# Reading mutations at a minibinder interface with a Roadblock/LAMTOR2 protein

The target is a Roadblock/LAMTOR2 domain-containing protein from the archaeon Nitrososphaera, and the sequence shown may be just one domain of it.

Target sequence: MKYDQLCAELAGLEESIVATFVLSDKVAGMHVKMNVPKIKEEDAQLLADQTATVIGITRTNERLFGKVGFLLVHHEFVDGIFFPVDDDITVLIGLVQPYDQAKVVEKVCKKIGSAFPQ

The starting design is a 65-residue minibinder with two helices joined by a loop.

Starting sequence: MTEEQKALIRERRNARKTIRAIKRLLKRPMEPETRRFLESLLEQFKEIAATAQEELEEVEAEIRS

Predicted starting complex, target first:
Amino acid sequence: MKYDQLCAELAGLEESIVATFVLSDKVAGMHVKMNVPKIKEEDAQLLADQTATVIGITRTNERLFGKVGFLLVHHEFVDGIFFPVDDDITVLIGLVQPYDQAKVVEKVCKKIGSAFPQ
Amino acid sequence: MTEEQKALIRERRNARKTIRAIKRLLKRPMEPETRRFLESLLEQFKEIAATAQEELEEVEAEIRS
Repeated sequence: MKYDQLCAELAGLEESIVATFVLSDKVAGMHVKMNVPKIKEEDAQLLADQTATVIGITRTNERLFGKVGFLLVHHEFVDGIFFPVDDDITVLIGLVQPYDQAKVVEKVCKKIGSAFPQ
Repeated sequence: MTEEQKALIRERRNARKTIRAIKRLLKRPMEPETRRFLESLLEQFKEIAATAQEELEEVEAEIRS
């Protein structure tokens, strides 16, 4: 996929990152580390549609609060951090604890800034 | 283009994208409560898109006058 290399680079930023995605109206890039089961195509499309819906909801308040920086969803076994890059693209980072949230966010934002300048 | 116009265009775009995503979700099997929630969100975003479009047309008409 177009962003598979970027996803691999994002996954390499921290040991705690187990999967990475670039999402638009579909999965535009994916990297899953070797010890993590690869998701099926139907599950990937569900993820893209769910992400677009959630991000769309959070953006309704941008006139009041400014652009969404990131959204963190904490699950029992995995955390997801969603970074809306632009109007069309969201980067999703899957993490297992323990990890340093501030450090991960900083590294990922820096990498995103290099990959999507402007 | 004014900052107000840029914001309205962005809001319209966000609403339209969200509508498409919700429509794709609604094609899947789901619990009735989840379906009702998504259908309600779909209507909310349709209203958001329509309002943004109306406001954008008003601003554009005032600029031309």

The site on the target is largely helical, running from Glu42 to Arg63. It includes acidic Asp49 and Glu62, basic Arg59 and Arg63, and an uncharged stretch of Ala52, Thr53, Gly56, Ile57 and Thr60. Target loops add Asp25, Lys67, Asp87 and Asp88.

All structures and binding outcomes here come from computation, not measurement. Every mutation is in the binder, and each design is built from and compared with the reference, meaning the best design so far.

## Design 1: R10I

Judge the R10I variant: does binding to the target drop?

Prediction: Yes, it drops. Binder Arg10, in the first helix, only grazes target Glu62 and Asp87. Isoleucine removes a positive charge near those acids, which may matter, but the variant cannot be placed on the target with confidence, so the cause is uncertain. The starting design remains the reference.

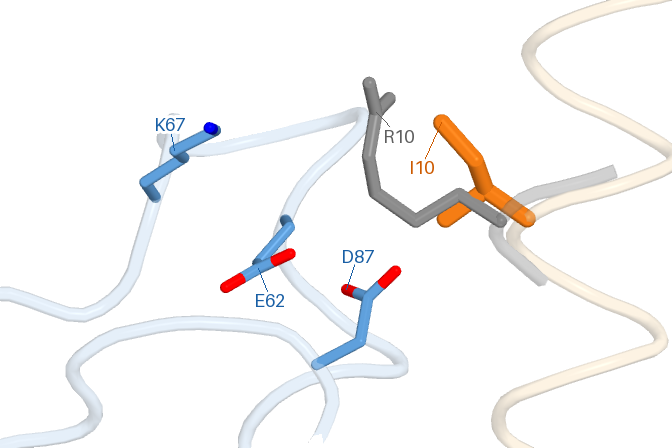
R10I near target Glu62, Lys67 and Asp87, with the old side chain in gray, the new one in orange and target residues in blue. Throughout, dashed lines are the polar contacts of just the one model drawn; the text goes by what most predictions agree on, which may be fewer bonds.

## Design 2: A7W

If A7W were made, would you call the result a stronger or weaker binder?

Prediction: Stronger. Binder Ala7, early in the first helix, makes no lasting contact, whereas tryptophan lies against target Glu62 and Arg63. Its broad ring probably covers the carbon portions of these long side chains. Binder Arg10 also gains a salt bridge to target Glu62 and rests against Lys67, though it comes near the like-charged Arg59. This design becomes the reference.

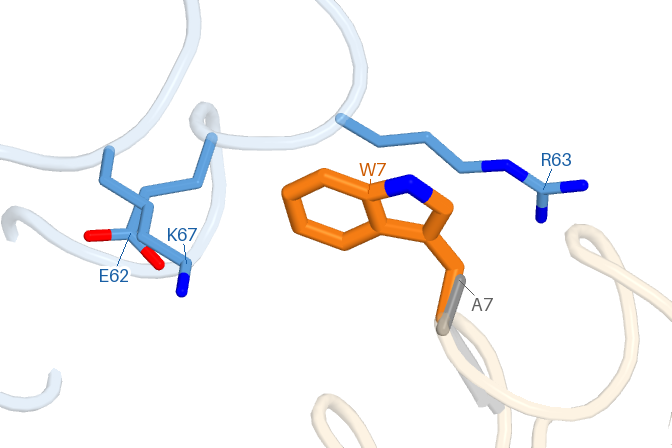
A7W with target Glu62, Arg63 and Lys67.

## Design 3: R10Y+N14H+L41I

Could R10Y+N14H+L41I give the binder a tighter hold on the target?

Prediction: No, a far looser hold. In the first helix, Tyr10 hydrogen-bonds to target Glu62 but lacks arginine's salt bridges to Glu62 and Asp87. His14 trades asparagine's hydrogen bond to the target Gly56 backbone for bonds to Arg59 and Asp87. In the second helix, Ile41 touches target Ile57 just as leucine does.

The new hydrogen bonds may be poor substitutes for the old interactions, but no single mutation can be blamed. None is kept.

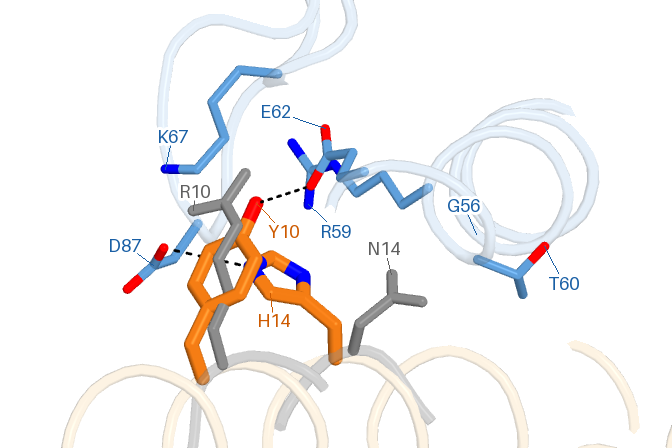
R10Y+N14H with target Gly56, Arg59, Glu62, Lys67 and Asp87.

## Design 4: A21Q

Does A21Q sacrifice binding strength?

Prediction: Yes, a great deal of strength is sacrificed. Binder Ala21, in the first helix, sits at the edge of contact with target Asp49, Ala52 and Thr53. Glutamine may be too large for this gap between helices, although the variant yields no reliable bound arrangement to confirm that. Alanine stays.

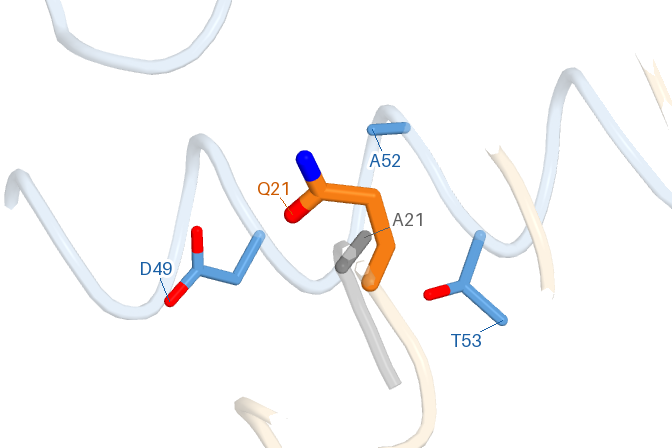
A21Q with target Asp49, Ala52 and Thr53.

## Design 5: E4D

Judge the E4D variant: does binding to the target drop?

Prediction: No, it holds about steady. Near the binder's N-terminus, Glu4 and Asp4 both just brush target Arg63. Shortening the side chain while keeping its charge seems to matter little at so peripheral a contact. The reference keeps Glu4.

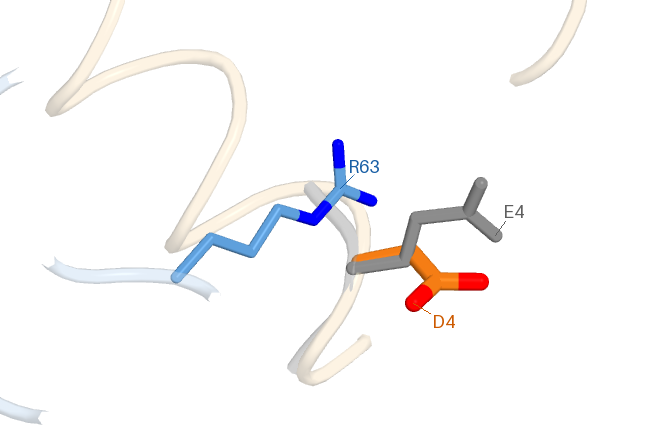
E4D beside target Arg63.

## Design 6: W7A+N14R+E55K

If W7A+N14R+E55K were made, would you call the result a stronger or weaker binder?

Prediction: Weaker. Returning to Ala7 removes the ring from target Glu62 and Arg63, and binder Arg10 loses its salt bridge to Glu62. Arg14 forms salt bridges with target Glu62 and Asp87, but gives up the Gly56 backbone hydrogen bond and sits near positive Arg59. In the second helix, Lys55 loses glutamate's faint contact with target Arg63.

Undoing the helpful tryptophan plausibly contributes, though the three effects cannot be separated. The reference is unchanged.

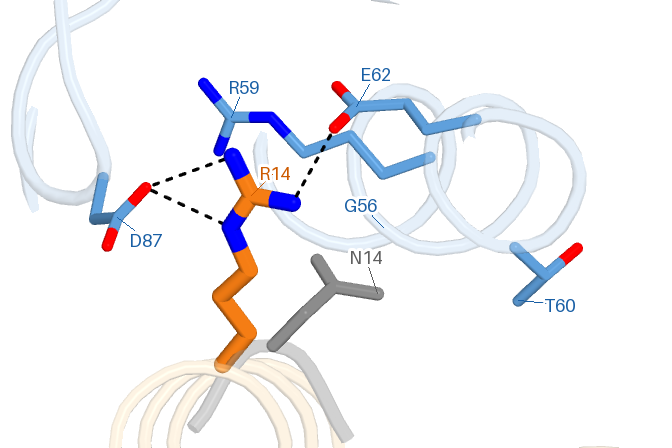
N14R with target Gly56, Arg59, Glu62 and Asp87.

## Design 7: K17L

Could K17L give the binder a tighter hold on the target?

Prediction: Yes, a tighter hold. Binder Lys17, midway along the first helix, hydrogen-bonds to the backbone of target Asp87 and Asp88, but lies near the like-charged Arg59. Leucine gives up those bonds and nestles against Asp88. Binder Ala21 also settles against target Ala52, and binder Arg24 against target Asp25.

Less repulsion and a closer fit probably outweigh the lost bonds, even beside an acidic loop. The new reference carries A7W+K17L.

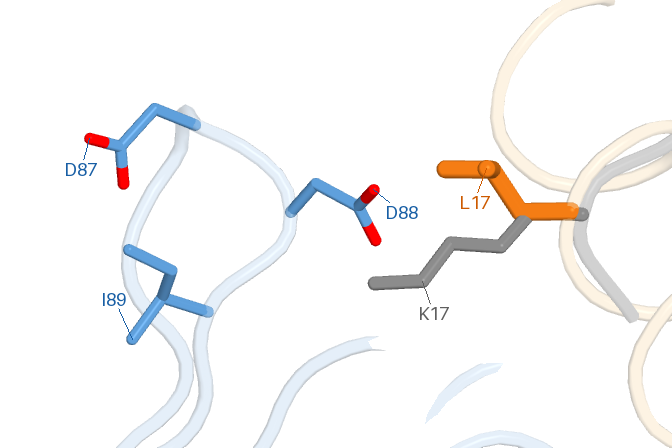
K17L with target Asp87, Asp88 and Ile89.

## Design 8: L41N

Does L41N sacrifice binding strength?

Prediction: No, strength is roughly preserved. Binder Leu41, in the second helix, leans on target Ile57, which polar asparagine hardly reaches. Binder Arg24 also slips away from target Asp25. Neither contact appears essential here, but with no gain the reference keeps leucine.

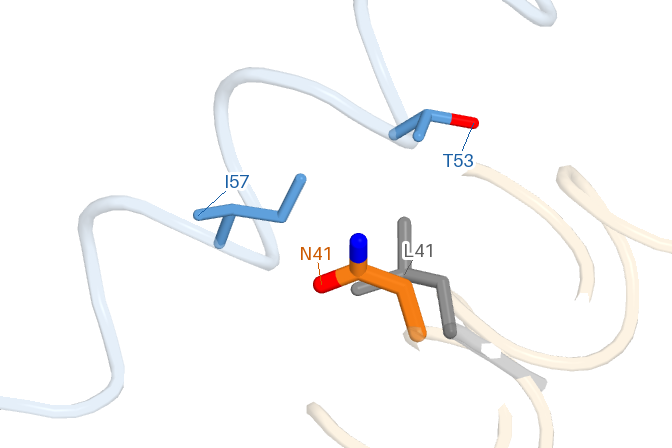
L41N with target Thr53 and Ile57.

## Design 9: R13I

Judge the R13I variant: does binding to the target drop?

Prediction: No, it stays much the same. In this reference, Arg13 in the binder's first helix only skims target Asp87 and Asp88. Isoleucine sits against Asp87, while binder Arg24 loses touch with target Asp25. A loosely engaged charge seems replaceable by a modest nonpolar contact. The mutation is not carried forward.

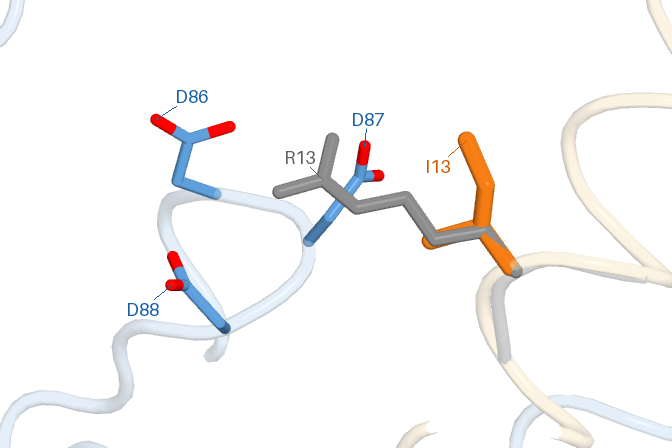
R13I with target Asp86, Asp87 and Asp88.

## Design 10: R10M

If R10M were made, would you call the result a stronger or weaker binder?

Prediction: Weaker. Binder Arg10 forms a salt bridge with target Glu62 and lies along Lys67, despite the positive charges of Lys67 and Arg59. Methionine is long and flexible too, but it is uncharged and makes only a glancing contact with Lys67. Together with R10I, this suggests that arginine's charge and reach are worth the nearby repulsion. Arg10 stays.

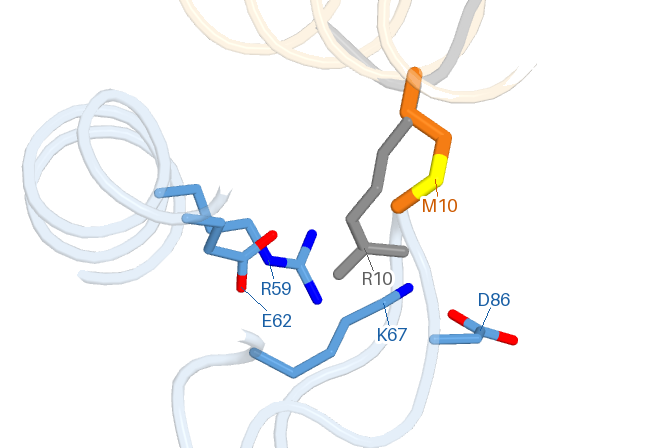
R10M with target Arg59, Glu62, Lys67 and Asp86.

## Design 11: A21Y

Could A21Y give the binder a tighter hold on the target?

Prediction: No, a much looser hold. Binder Ala21 fits against target Ala52. Tyrosine reaches Asp25 and Asp49 as well, and hydrogen-bonds to the Asp25 backbone. Although some neighbors also gain interactions, binder Leu17 leaves target Asp88, and binder Arg28 loses its hydrogen bond to the target Glu42 backbone.

As with glutamine, the likely problem is bulk, which may unseat the helix even while adding local contacts. Alanine is retained.

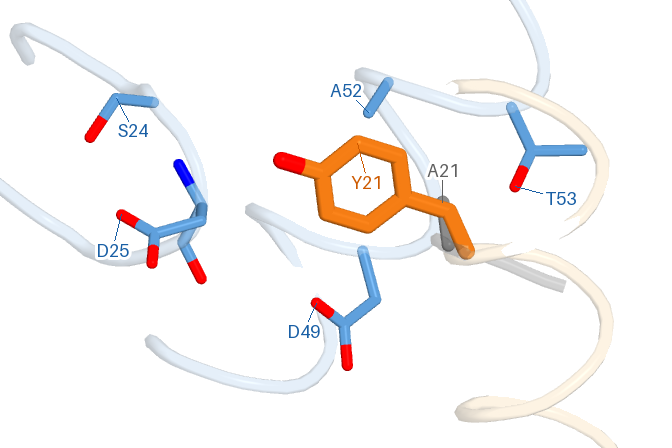
A21Y with target Asp25, Asp49, Ala52 and Thr53.

## Design 12: R13L

Does R13L sacrifice binding strength?

Prediction: No, strength is about the same. Leucine replaces binder Arg13's marginal contacts with target Asp87 and Asp88 by resting on Asp87. Binder Ala21 gains contact with target Asp49, while binder Arg24 parts from target Asp25. As with isoleucine, the small changes seem to balance, and the reference keeps Arg13.

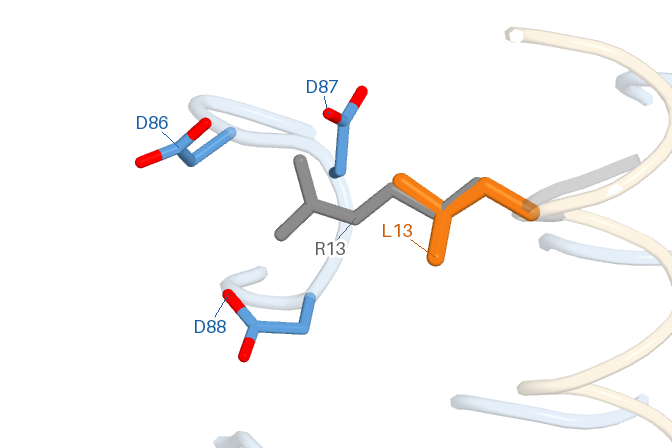
R13L with target Asp86, Asp87 and Asp88.

## Design 13: R24E

Judge the R24E variant: does binding to the target drop?

Prediction: Yes, it drops sharply. Binder Arg24, late in the first helix, lies against target Asp25 and Asp49 and forms a salt bridge with Asp49. Glutamate keeps only a slight contact with Asp49. Reversing the charge probably turns attraction into repulsion at this acidic patch. Arg24 stays.

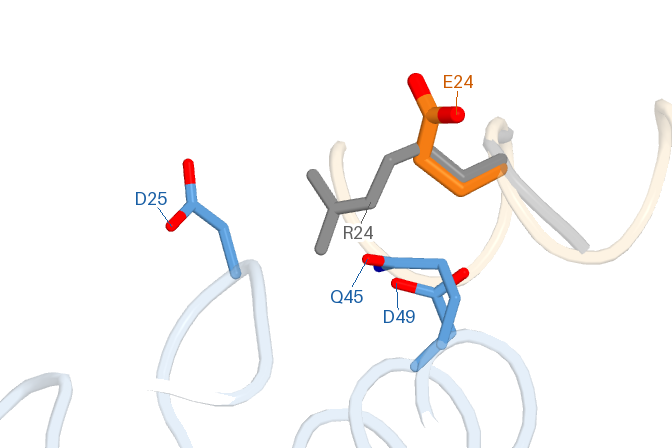
R24E with target Asp25, Gln45 and Asp49.

## Design 14: F45Y

If F45Y were made, would you call the result a stronger or weaker binder?

Prediction: Weaker. Binder Phe45, in the second helix, covers target Gly56, Ile57 and Thr60. Tyrosine still touches Ile57 and hydrogen-bonds to Thr60, but no longer covers Gly56. Binder Thr18, Ile22 and Leu41 also lose their contacts with target Gly56, Thr53 and Ile57, respectively. Accommodating the hydroxyl seems to disturb the fit across this uncharged patch, so Phe45 is kept.

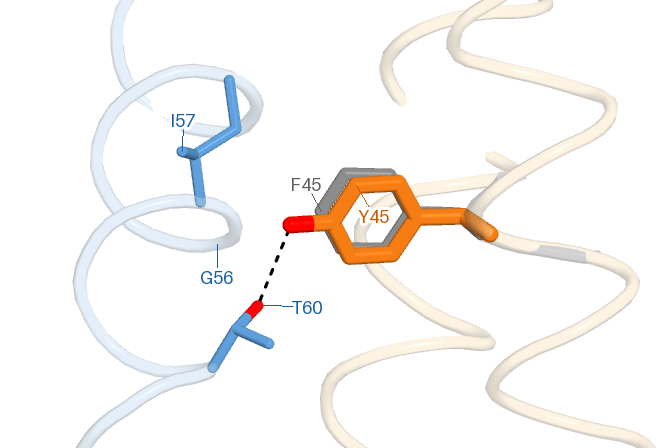
F45Y with target Gly56, Ile57 and Thr60.

## Design 15: R28Y+M30Q+E55K

Could R28Y+M30Q+E55K give the binder a tighter hold on the target?

Prediction: Yes, a tighter hold. In the binder's loop, Arg28 touches target Leu46 and hydrogen-bonds to the Glu42 backbone. Tyr28 stays against Leu46 and bonds instead to the Leu46 backbone and to Asp49. Target Thr53 now meets binder Leu25 in place of Ile22. Position 30 in the loop and position 55 in the second helix have no lasting target contact before or after.

Tyrosine's ring and hydroxyl plausibly suit a leucine beside an aspartate, but the gain can only be assigned to the three mutations together. All enter the reference.

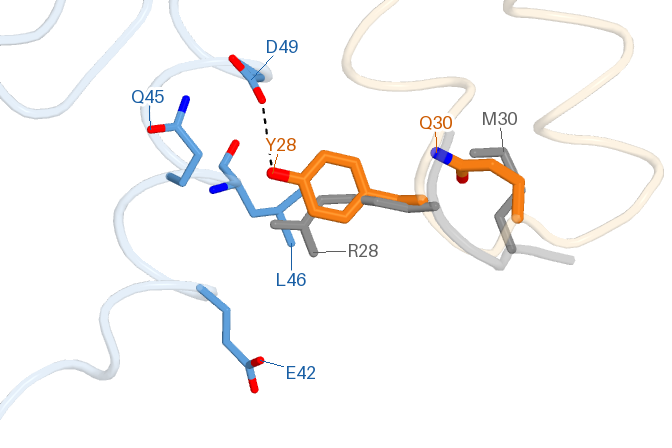
R28Y+M30Q with target Glu42, Gln45, Leu46 and Asp49.

## Design 16: R13Y

Does R13Y sacrifice binding strength?

Prediction: Yes, strength is sacrificed. In the current reference, binder Arg13 forms salt bridges with target Asp87 and Asp88, whereas tyrosine merely rests against Asp87. Binder Leu17 also loses contact with Asp87, and binder Tyr28 loses its bond to the target Leu46 backbone.

Isoleucine and leucine are tolerated in an earlier reference where Arg13 is only loosely engaged, so the difference could reflect either the lost salt bridges or the ring's bulk. Arg13 stays.

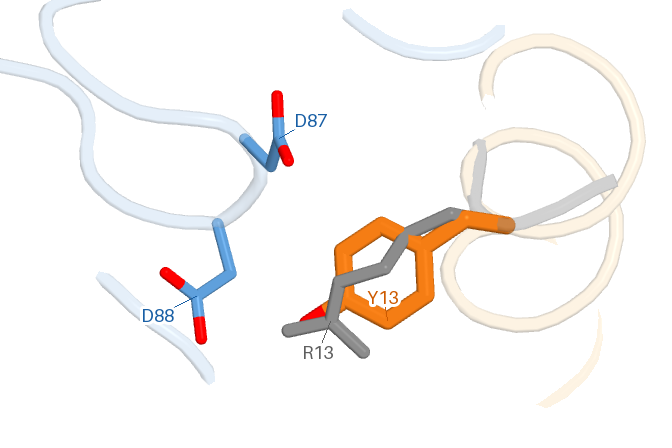
R13Y with target Asp87 and Asp88.

## The final design: A7W+K17L+R28Y+M30Q+E55K

Design 15 is the best overall. It is predicted to bind far better than the starting design, and its interface is modelled with confidence.

Final sequence: MTEEQKWLIRERRNARLTIRAIKRLLKYPQEPETRRFLESLLEQFKEIAATAQEKLEEVEAEIRS

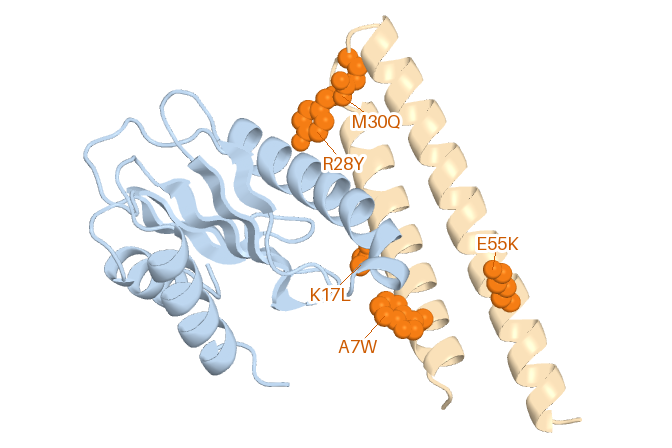
The whole final complex, with the target in pale blue, the binder in pale orange and the side chains that differ from the start as orange spheres.

## What this target wants from a binder

The binder's first helix carries most of the modelled interface. The predictions favor a broad ring such as Trp7 over target Glu62 and Arg63, nonpolar Leu17 against target Asp87 and Asp88, and small Ala21 opposite target Ala52. They favor arginine at binder position 24, paired with target Asp49, and at position 10, although the final model does not retain Arg10's salt bridge. Binder Arg13 pairs with target Asp87 and Asp88, but an earlier reference accepts aliphatic replacements.

Beyond that helix, the predictions favor Phe45 over target Gly56, Ile57 and Thr60. Binder Tyr28 beside target Leu46 and Asp49, and Asn14 at the target Gly56 backbone, look useful, though neither position is tested alone. Binder Glu11 and Leu25 contribute contacts but are never varied, while positions 4 and 41 tolerate the single mutations tried.

The changes to avoid, by these predictions, are bulk at binder position 21, negative charge at 24, uncharged replacements at 10, tyrosine at 13 or 45, and a return to lysine at 17. A new hydrogen bond appears to be poor compensation when the surrounding fit is disturbed.